# Designing a minibinder for large subunit ribosomal protein L38e

The target is large subunit ribosomal protein L38e from Pentapetalae.

Target sequence: MVCAENFCSNSCCVLLCNLQPKQIHEIKDFLLTARRPDATSVRIKKSKDVVKFKVRCSKYLYTLCVFDLQKADKLKQPLPPGLSVQDL

Starting binder sequence: PRREIERLARDAARELRRRGARAFTEVMLRAMLRALRMFSVNNVRLFARLFLREGSRALREMKHELSPDEAEDYISNLRNALREMIRIAEANQ

Predicted complex (target, then binder):
């Protein structure tokens, strides 16, 4: 890992952060992430047994997996109104 | 310089196909840092376009390892990182 060193270049750190996927495990953390000023969009992917919510921030793409479909439908309501939402 | 740009992008995509998705961060980061070291800002912009195309193709073709949804997640991360690489090159000119 190139970015772990005390003298890691700013370029390495920025690029590394953008490349790494991040998983969120709790709905409250997801909502806090979606309210961040650097959040630009949310992608929602519905599968048979899971709904994935993917928020794009400037550094990371954060993914929340929700296995309760009723809870997933309710989660769309508290999303910030200025956030671009794509239902896939 | 176009030939060198294309080679860097294609060599990275080839290595990604060979090593799989677990190598994504290392392979992409190394290619982008190399491009920032080797190329002027205009050539970095060209690299970003070609590398996004080659990397996206490689990720979508990895069907044995990545679902289409997973591949699009990696592509989204790559696109965003390439945008930042361009901003870095612009700041350095």
């Amino acid at each position: 890992m190139v970015c772990a060193e005390n003298f890691c270049s700013n370029s390495c750190c920025v690029l590394l952060c953008n490349l790494q996927p991040k998983q969120i495990h709790e709905i409250k953390d997801f909502l806090l992430t979606a309210r961040r000023p650097d959040a630009t969009s949310v992608r929602i992917k519905k599968s048979k047994d899971v709904v994935k919510f993917k928020v794009r921030c400037s550094k990371y793409l954060y993914t929340l997996c929700v296995f309760d479909l009723q809870k997933a439908d309710k989660l769309k309501q508290p999303l910030p109104p200025g956030l671009s939402v794509q239902d896939l | 310089p176009r030939r060198e740009i294309e080679r860097l992008a294609r060599d990275a995509a080839r290595e990604l196909r060979r090593r799989g998705a677990r190598a994504f961060t290392e392979v992409m980061l190394r290619a982008m840092l190399r491009a920032l070291r080797m190329f002027s800002v205009n050539n970095v912009r060209l690299f970003a376009r070609l590398f996004l195309r080659e990397g996206s193709r490689a990720l979508r073709e990895m069907k044995h390892e990545l679902s289409p949804d997973e591949a699009e997640d990696y592509i989204s991360n790559l696109r965003n990182a390439l945008r930042e690489m361009i901003r870095i090159a612009e700041a350095n000119q």

Every structure and outcome here is a computed prediction, with no experimental test behind it.

## 1. E72Q

E72Q leaves predicted affinity essentially unchanged. It replaces a carboxylate in the binder's fourth helix with a neutral amide of similar size. Neither version settles convincingly on the target, so there are no reliable contacts to compare, and we stay with the starting design.

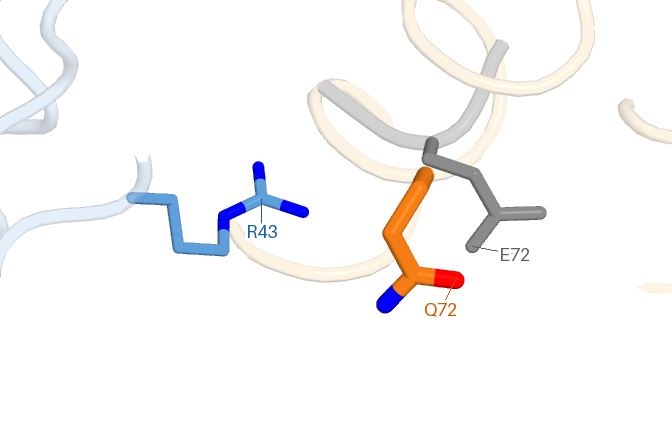
E72Q near target R43, with the old side chain in gray, the new one in orange and target residues in blue. These views use one predicted model apiece and draw its polar contacts as dashes; only those that persist from model to model count as bonds in the text.

## 2. N80D

With N80D, predicted binding again stays about the same. This is the converse swap, amide to carboxylate, two turns further along helix 4. The binder's placement remains uncertain, so we learn little about what position 80 prefers and leave the change behind.

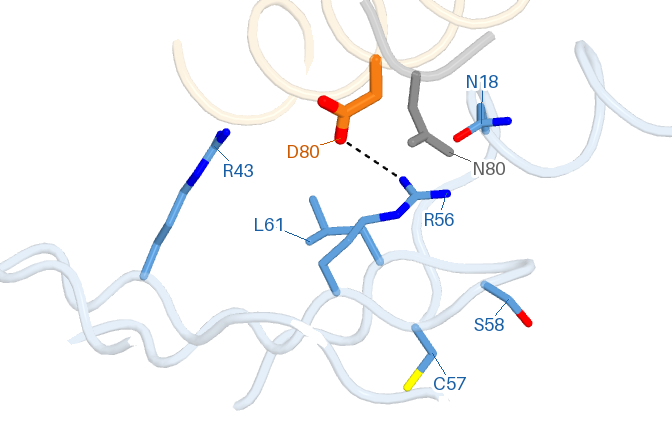
N80D with target residues including N18, R56, S58 and L61.

## 3. L29S

L29S is computed to be roughly neutral. A hydrophobic side chain in binder helix 2 becomes small and polar, but without a defined interface on either side of the comparison, that is no evidence that leucine is dispensable. The starting design stands.

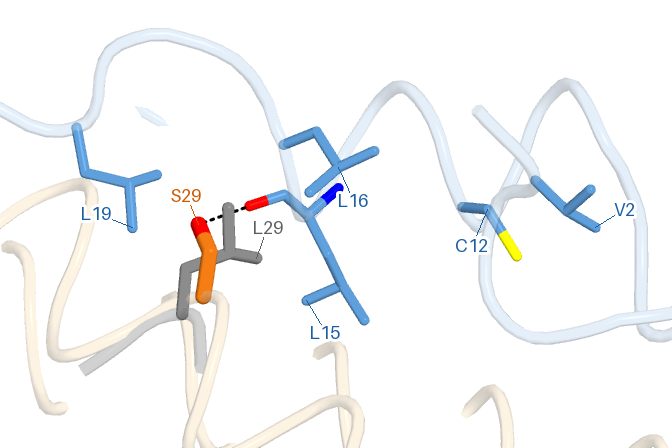
L29S with target C12, L15, L16 and L19.

## 4. S76F

S76F is predicted to bind far more tightly. The binder now takes up a well-defined position, with the new phenylalanine in helix 4 lying against R56, Y60 and L61 on the target's strands. An aromatic ring can cover both nonpolar side chains and the long stem of an arginine, so it probably supplies an anchor that serine is too small to provide. This becomes the best design so far.

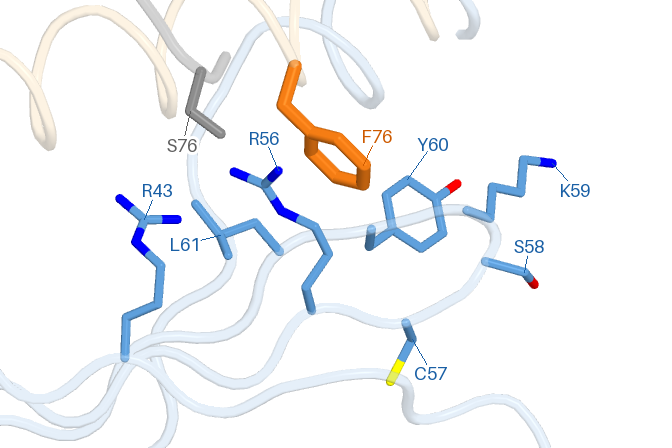
S76F with target residues including R56, Y60 and L61.

## 5. E72Y

Predicted affinity decreases with E72Y. The binder's glutamate only grazes target R56, whereas the tyrosine rests against target R43. Meanwhile, binder D73 loses its salt bridge to target R56, and binder D69 leaves target L88. The ring seems to gain its contact at the expense of its neighbors, and it removes a negative charge near a basic surface. We keep E72.

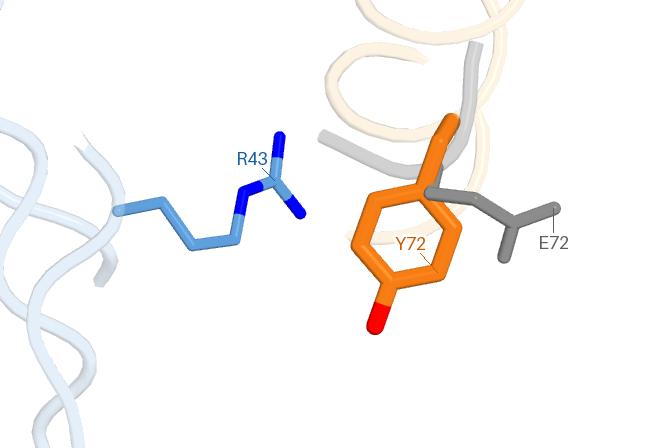
E72Y beside target R43.

## 6. N80I

N80I is computed to be strongly unfavorable. Binder N80 hydrogen-bonds to the backbone of K59 in a target loop, and with isoleucine the complex no longer has a reliable arrangement. A branched hydrocarbon cannot make that bond and may leave a polar backbone group without a partner. The asparagine stays.

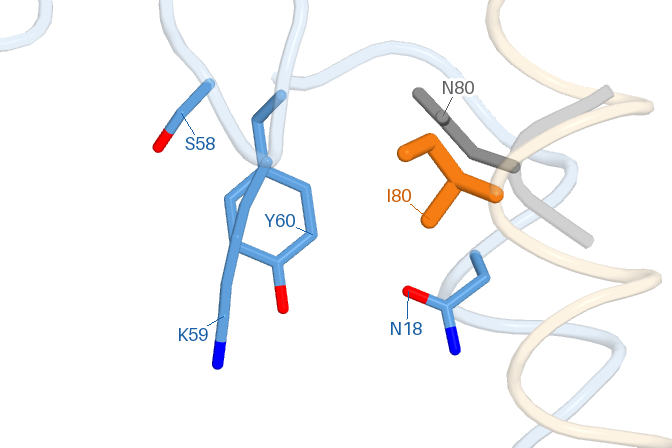
N80I with target N18, S58, K59 and Y60.

## 7. L29M

L29M brings a large decrease in predicted affinity. Binder L29 sits against C12 and L15 on the target's helix, while the methionine variant cannot be placed with confidence. Both side chains are hydrophobic, so the likely issue is shape, with a flexible, unbranched chain fitting less well than leucine. The S76F design remains the best so far.

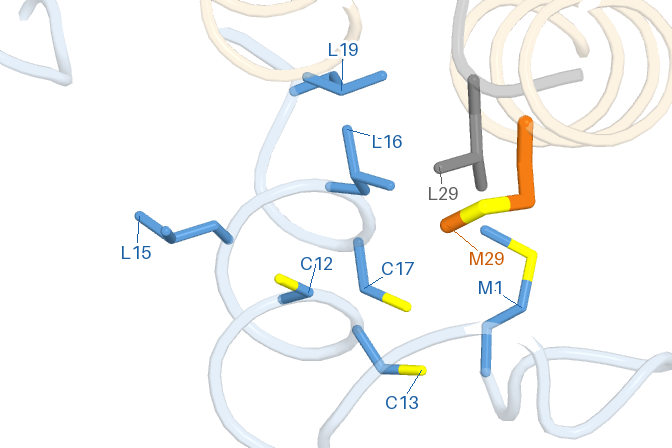
L29M with target residues including C12, L15, L16 and L19.

## 8. L29V+F76W

L29V+F76W is predicted to bind much more weakly. Before the changes, binder L29 meets target C12 and L15, and binder F76 meets target R56, Y60 and L61; afterwards, no clear binding mode emerges. Valine may fall short at one site or tryptophan may crowd the other, but the pair does not tell us which. Neither is kept.

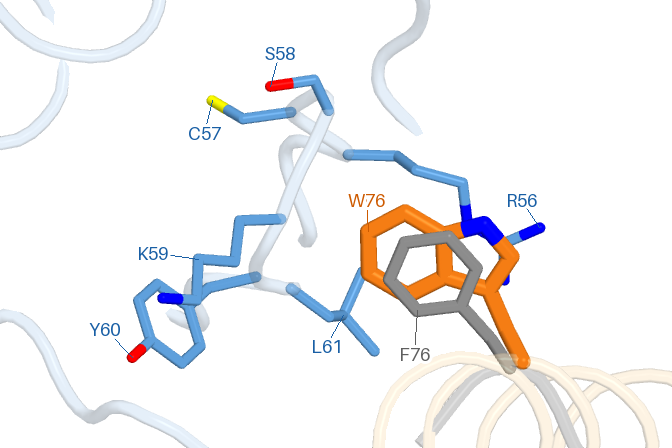
F76W laid onto the earlier design's pose, with target residues including R56, Y60 and L61.

## 9. N77M

With N77M, predicted affinity increases greatly. The asparagine in binder helix 4 touches target L19 and hydrogen-bonds to its backbone. Methionine gives up that bond and reaches target Q20, P21 and L61, spanning the loop after the helix and a nearby strand. A long, pliable, nonpolar chain appears to fill this junction better than a short amide.

Helix 2 adjusts too. Binder L29 gains contact with target L16 and L19, and binder T25 trades its packing against L19 for a hydrogen bond to that residue's backbone. S76F+N77M is now the best design so far.

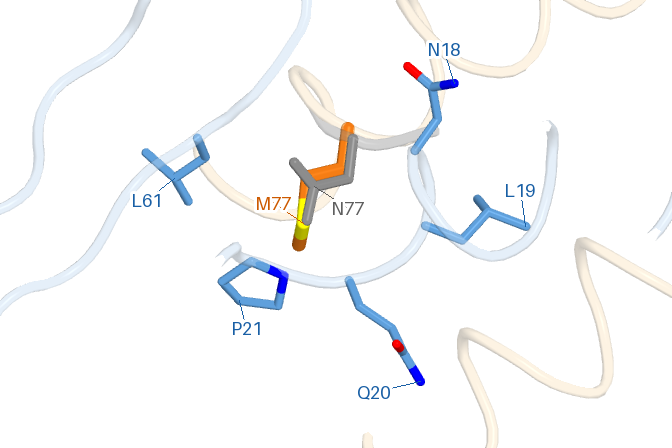
N77M with target N18, L19, Q20, P21 and L61.

## 10. T25Q+N80Y

T25Q+N80Y is computed to be highly unfavorable. Binder T25 and N80 hydrogen-bond to the target backbone at L19 and K59, and lie against target Q20 and K59, respectively. With both replaced, the docking becomes uncertain. Longer side chains may be unable to reproduce such close approaches, though the loss cannot be assigned to either one. We drop both changes.

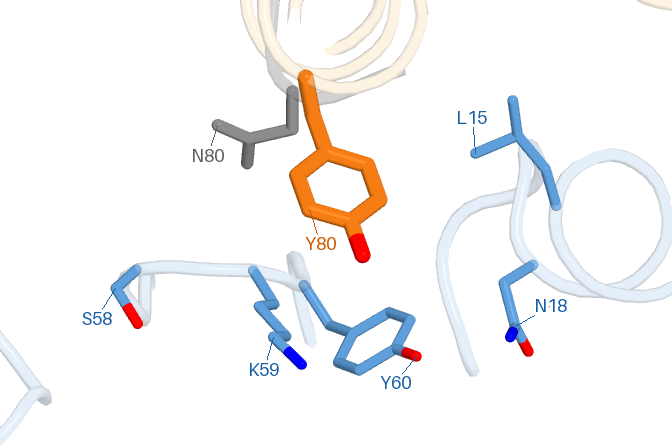
N80Y with target residues including N18, S58, K59 and Y60.

## 11. M28E+L78I

Predicted affinity falls sharply with M28E+L78I. Binder M28, in helix 2, covers target L19, which binder L78 in helix 4 only brushes. The variant has no dependable position on the target. Putting a charge against leucine is a plausible cause, but the beta-branched isoleucine could also disturb the binder's own helix. The best design so far is unchanged.

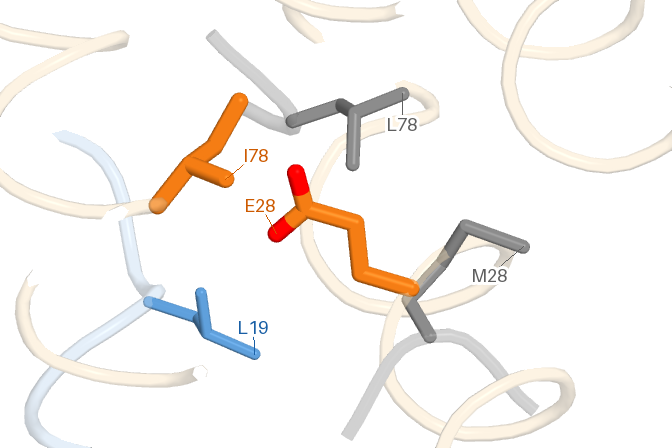
M28E+L78I around target L19.

## 12. L29V+F76P

L29V+F76P is predicted to bind far more weakly. At this point binder L29 reaches target M1, C12, L15, L16 and L19, while binder F76 still lies against R56, Y60 and L61. The variant loses its defined interface. Proline removes the aromatic ring and tends to break a helix, and valine shortens a well-surrounded side chain, so either could be responsible. We retain L29 and F76.

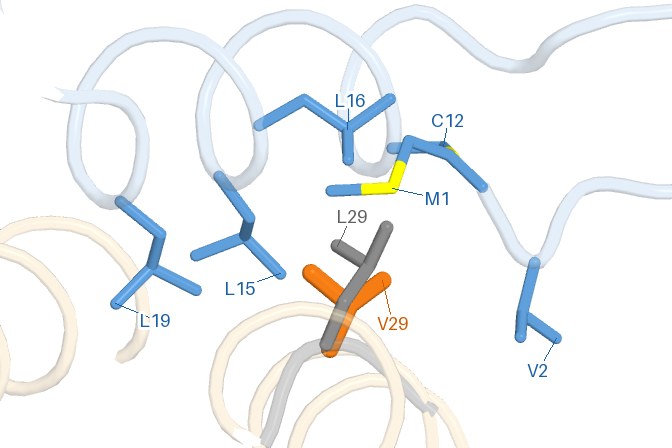
L29V with target residues including M1, C12, L15, L16 and L19.

## 13. T25V

T25V makes little difference to predicted affinity. Valine resembles threonine in shape but has a methyl in place of the hydroxyl. Binder position 25 loses its hydrogen bond to the backbone of target L19 and its contact with Q20, and touches target M1 instead. That bond therefore seems replaceable, but with no clear gain we keep threonine at this step.

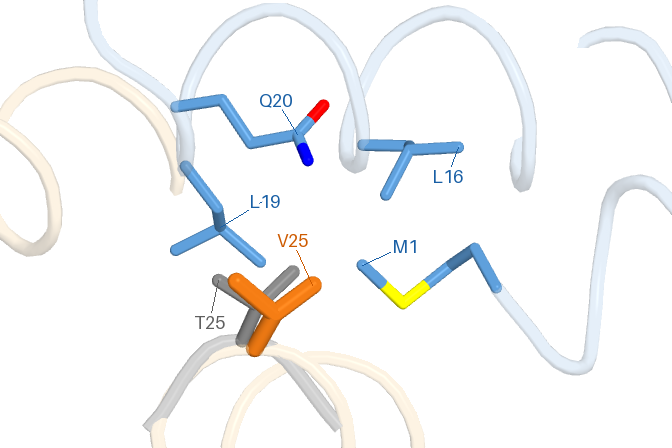
T25V with target M1, L16, L19 and Q20.

## 14. S67E+F76E

S67E+F76E is computed to be very unfavorable. S67, in a binder loop, makes slight contact with target K45, and its replacement finds no lasting partner. E76 only skims target R56, where phenylalanine also covers Y60 and L61. Binder D69 and E70 lose their salt bridges to target R43 and K45, respectively, and D69 leaves target L88, although binder T25 regains packing against target L19.

Extra negative charge is thus not enough on this basic surface. Loss of the ring is a likely contributor, but the changes are not separated, and neither is carried forward.

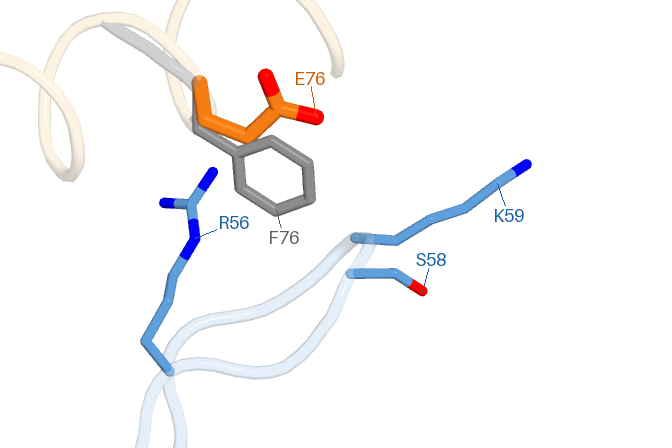
F76E with the old binder laid onto the new pose, near target R56, S58 and K59.

## 15. A81L

A81L causes a steep decrease in predicted affinity. The alanine in binder helix 4 sits against N18 and L19 of the target's helix, and with leucine the binder has no convincing placement. There is probably room for little more than a methyl group here, so added bulk would hold the helices apart. We keep A81.

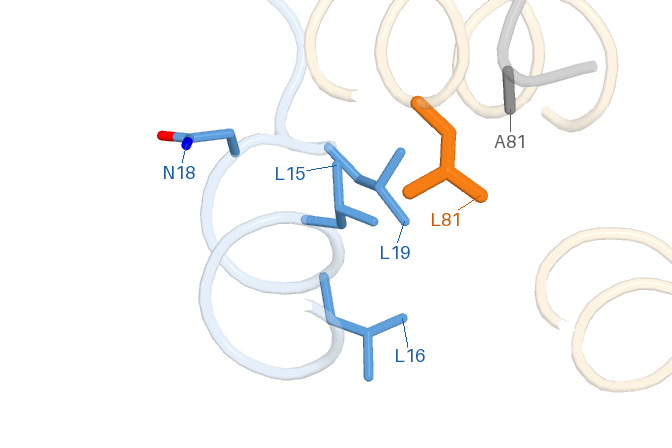
A81L with target L15, L16, N18 and L19.

## 16. L33F

L33F is predicted to bind more weakly. In binder helix 2, leucine contacts target S11 and C12; phenylalanine keeps these and adds F7 and L15. Binder L36 also reaches target F7, but binder L29 loses target L16. The ring may shift the helix out of its best fit, although the contacts alone do not clearly explain the loss. L33 stays.

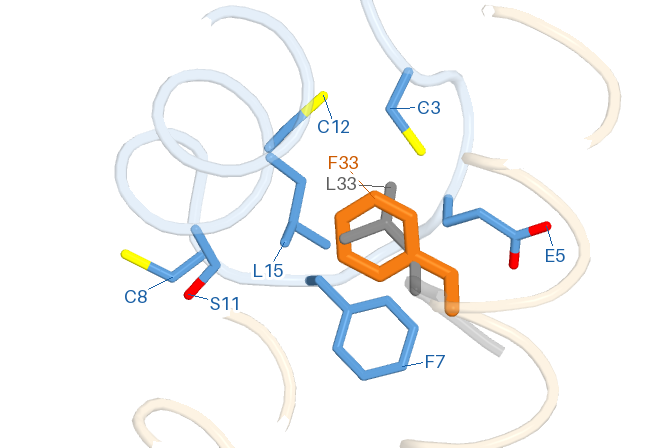
L33F with target residues including F7, S11, C12 and L15.

## 17. T25V+Y74K

Predicted affinity increases with T25V+Y74K. Binder V25 now rests against target L19, replacing threonine's backbone hydrogen bond and its contact with Q20. Position 74, in binder helix 4, has no persistent target contact as either tyrosine or lysine. Elsewhere, binder R83 gains a hydrogen bond to the backbone of target S58, while binder L29 leaves target L19, F76 leaves target Y60, and D73 loses a salt bridge to target R43.

Since T25V alone is about neutral in the same background, the gain appears to need Y74K, by itself or together with the valine. Its effect is presumably indirect, and the contacts do not reveal how it works. Both changes join the best design so far.

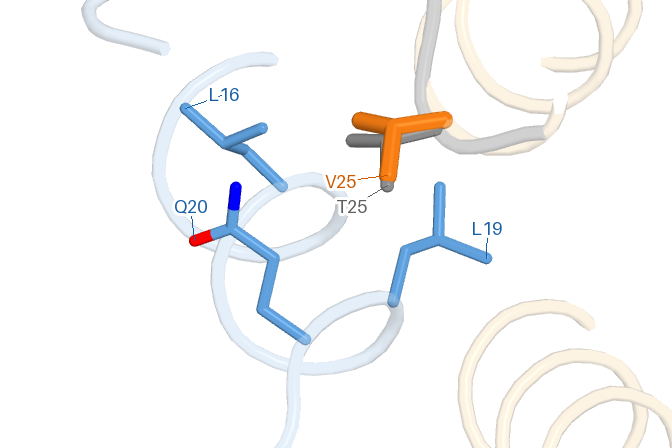
T25V with target L16, L19 and Q20.

## 18. N80R

N80R is predicted to bind much more weakly. Binder N80 still touches target K59 and hydrogen-bonds to its backbone, whereas arginine leaves the complex poorly defined. It may be too long for that bond, and it brings positive charge toward a lysine. Together with N80I, this suggests a need for a compact polar group, and we keep asparagine.

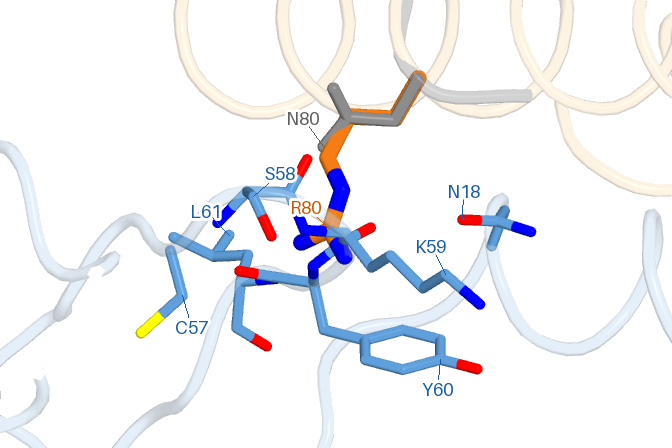
N80R laid onto the earlier design's pose, with target residues including N18, S58, K59 and Y60.

## The final design

The best design overall comes from step 17 and carries T25V+Y74K+S76F+N77M. It is predicted to bind far more tightly than the starting design, with a confidently modelled interface.

Final binder sequence: PRREIERLARDAARELRRRGARAFVEVMLRAMLRALRMFSVNNVRLFARLFLREGSRALREMKHELSPDEAEDKIFMLRNALREMIRIAEANQ

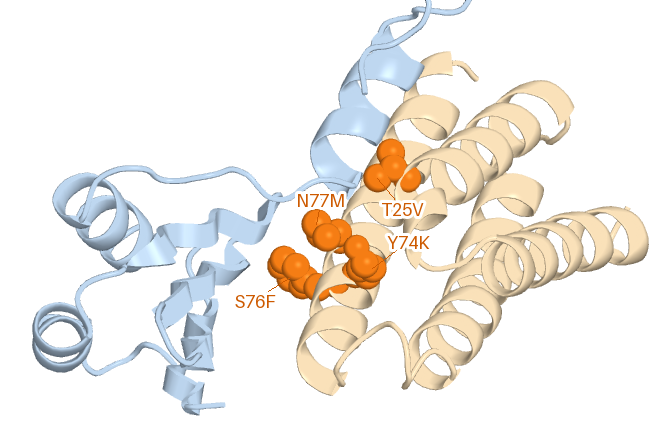
The whole final complex, with the target in pale blue, the binder in pale orange and side chains that differ from the start as orange spheres.

## What this target wants from a binder

The predictions favor a closely fitted hydrophobic surface against the target's helix. Binder F24, V25, M28, M32, M77 and A81 gather around target L19, while binder L29, L33 and I88 extend the cover across target S11, C12, L15 and L16. Size matters here: leucine is preferred to methionine at 29 and to phenylalanine at 33, and alanine to leucine at 81.

The largest predicted gains come from binder positions 76 and 77. Phenylalanine at 76 lies against target R56 and L61, and methionine at 77 links target L19, Q20 and P21 with L61. Every variant that gives up F76 fares much worse, though each also carries a second change.

Polar contacts border this core. Binder D69 forms salt bridges with target K45 and K54, and binder D73 with K54 and R56, so acidic side chains look well suited to both positions. Binder N80 and R83 hydrogen-bond to the target backbone at K59 and S58, with a short amide favored at 80.

The predictions argue against extra bulk at binder positions 33, 72 and 81, against isoleucine or arginine at 80, and, less directly, against replacing nonpolar contacts at 28 or 76 with charges. They favor a good fit over simply touching more of the target.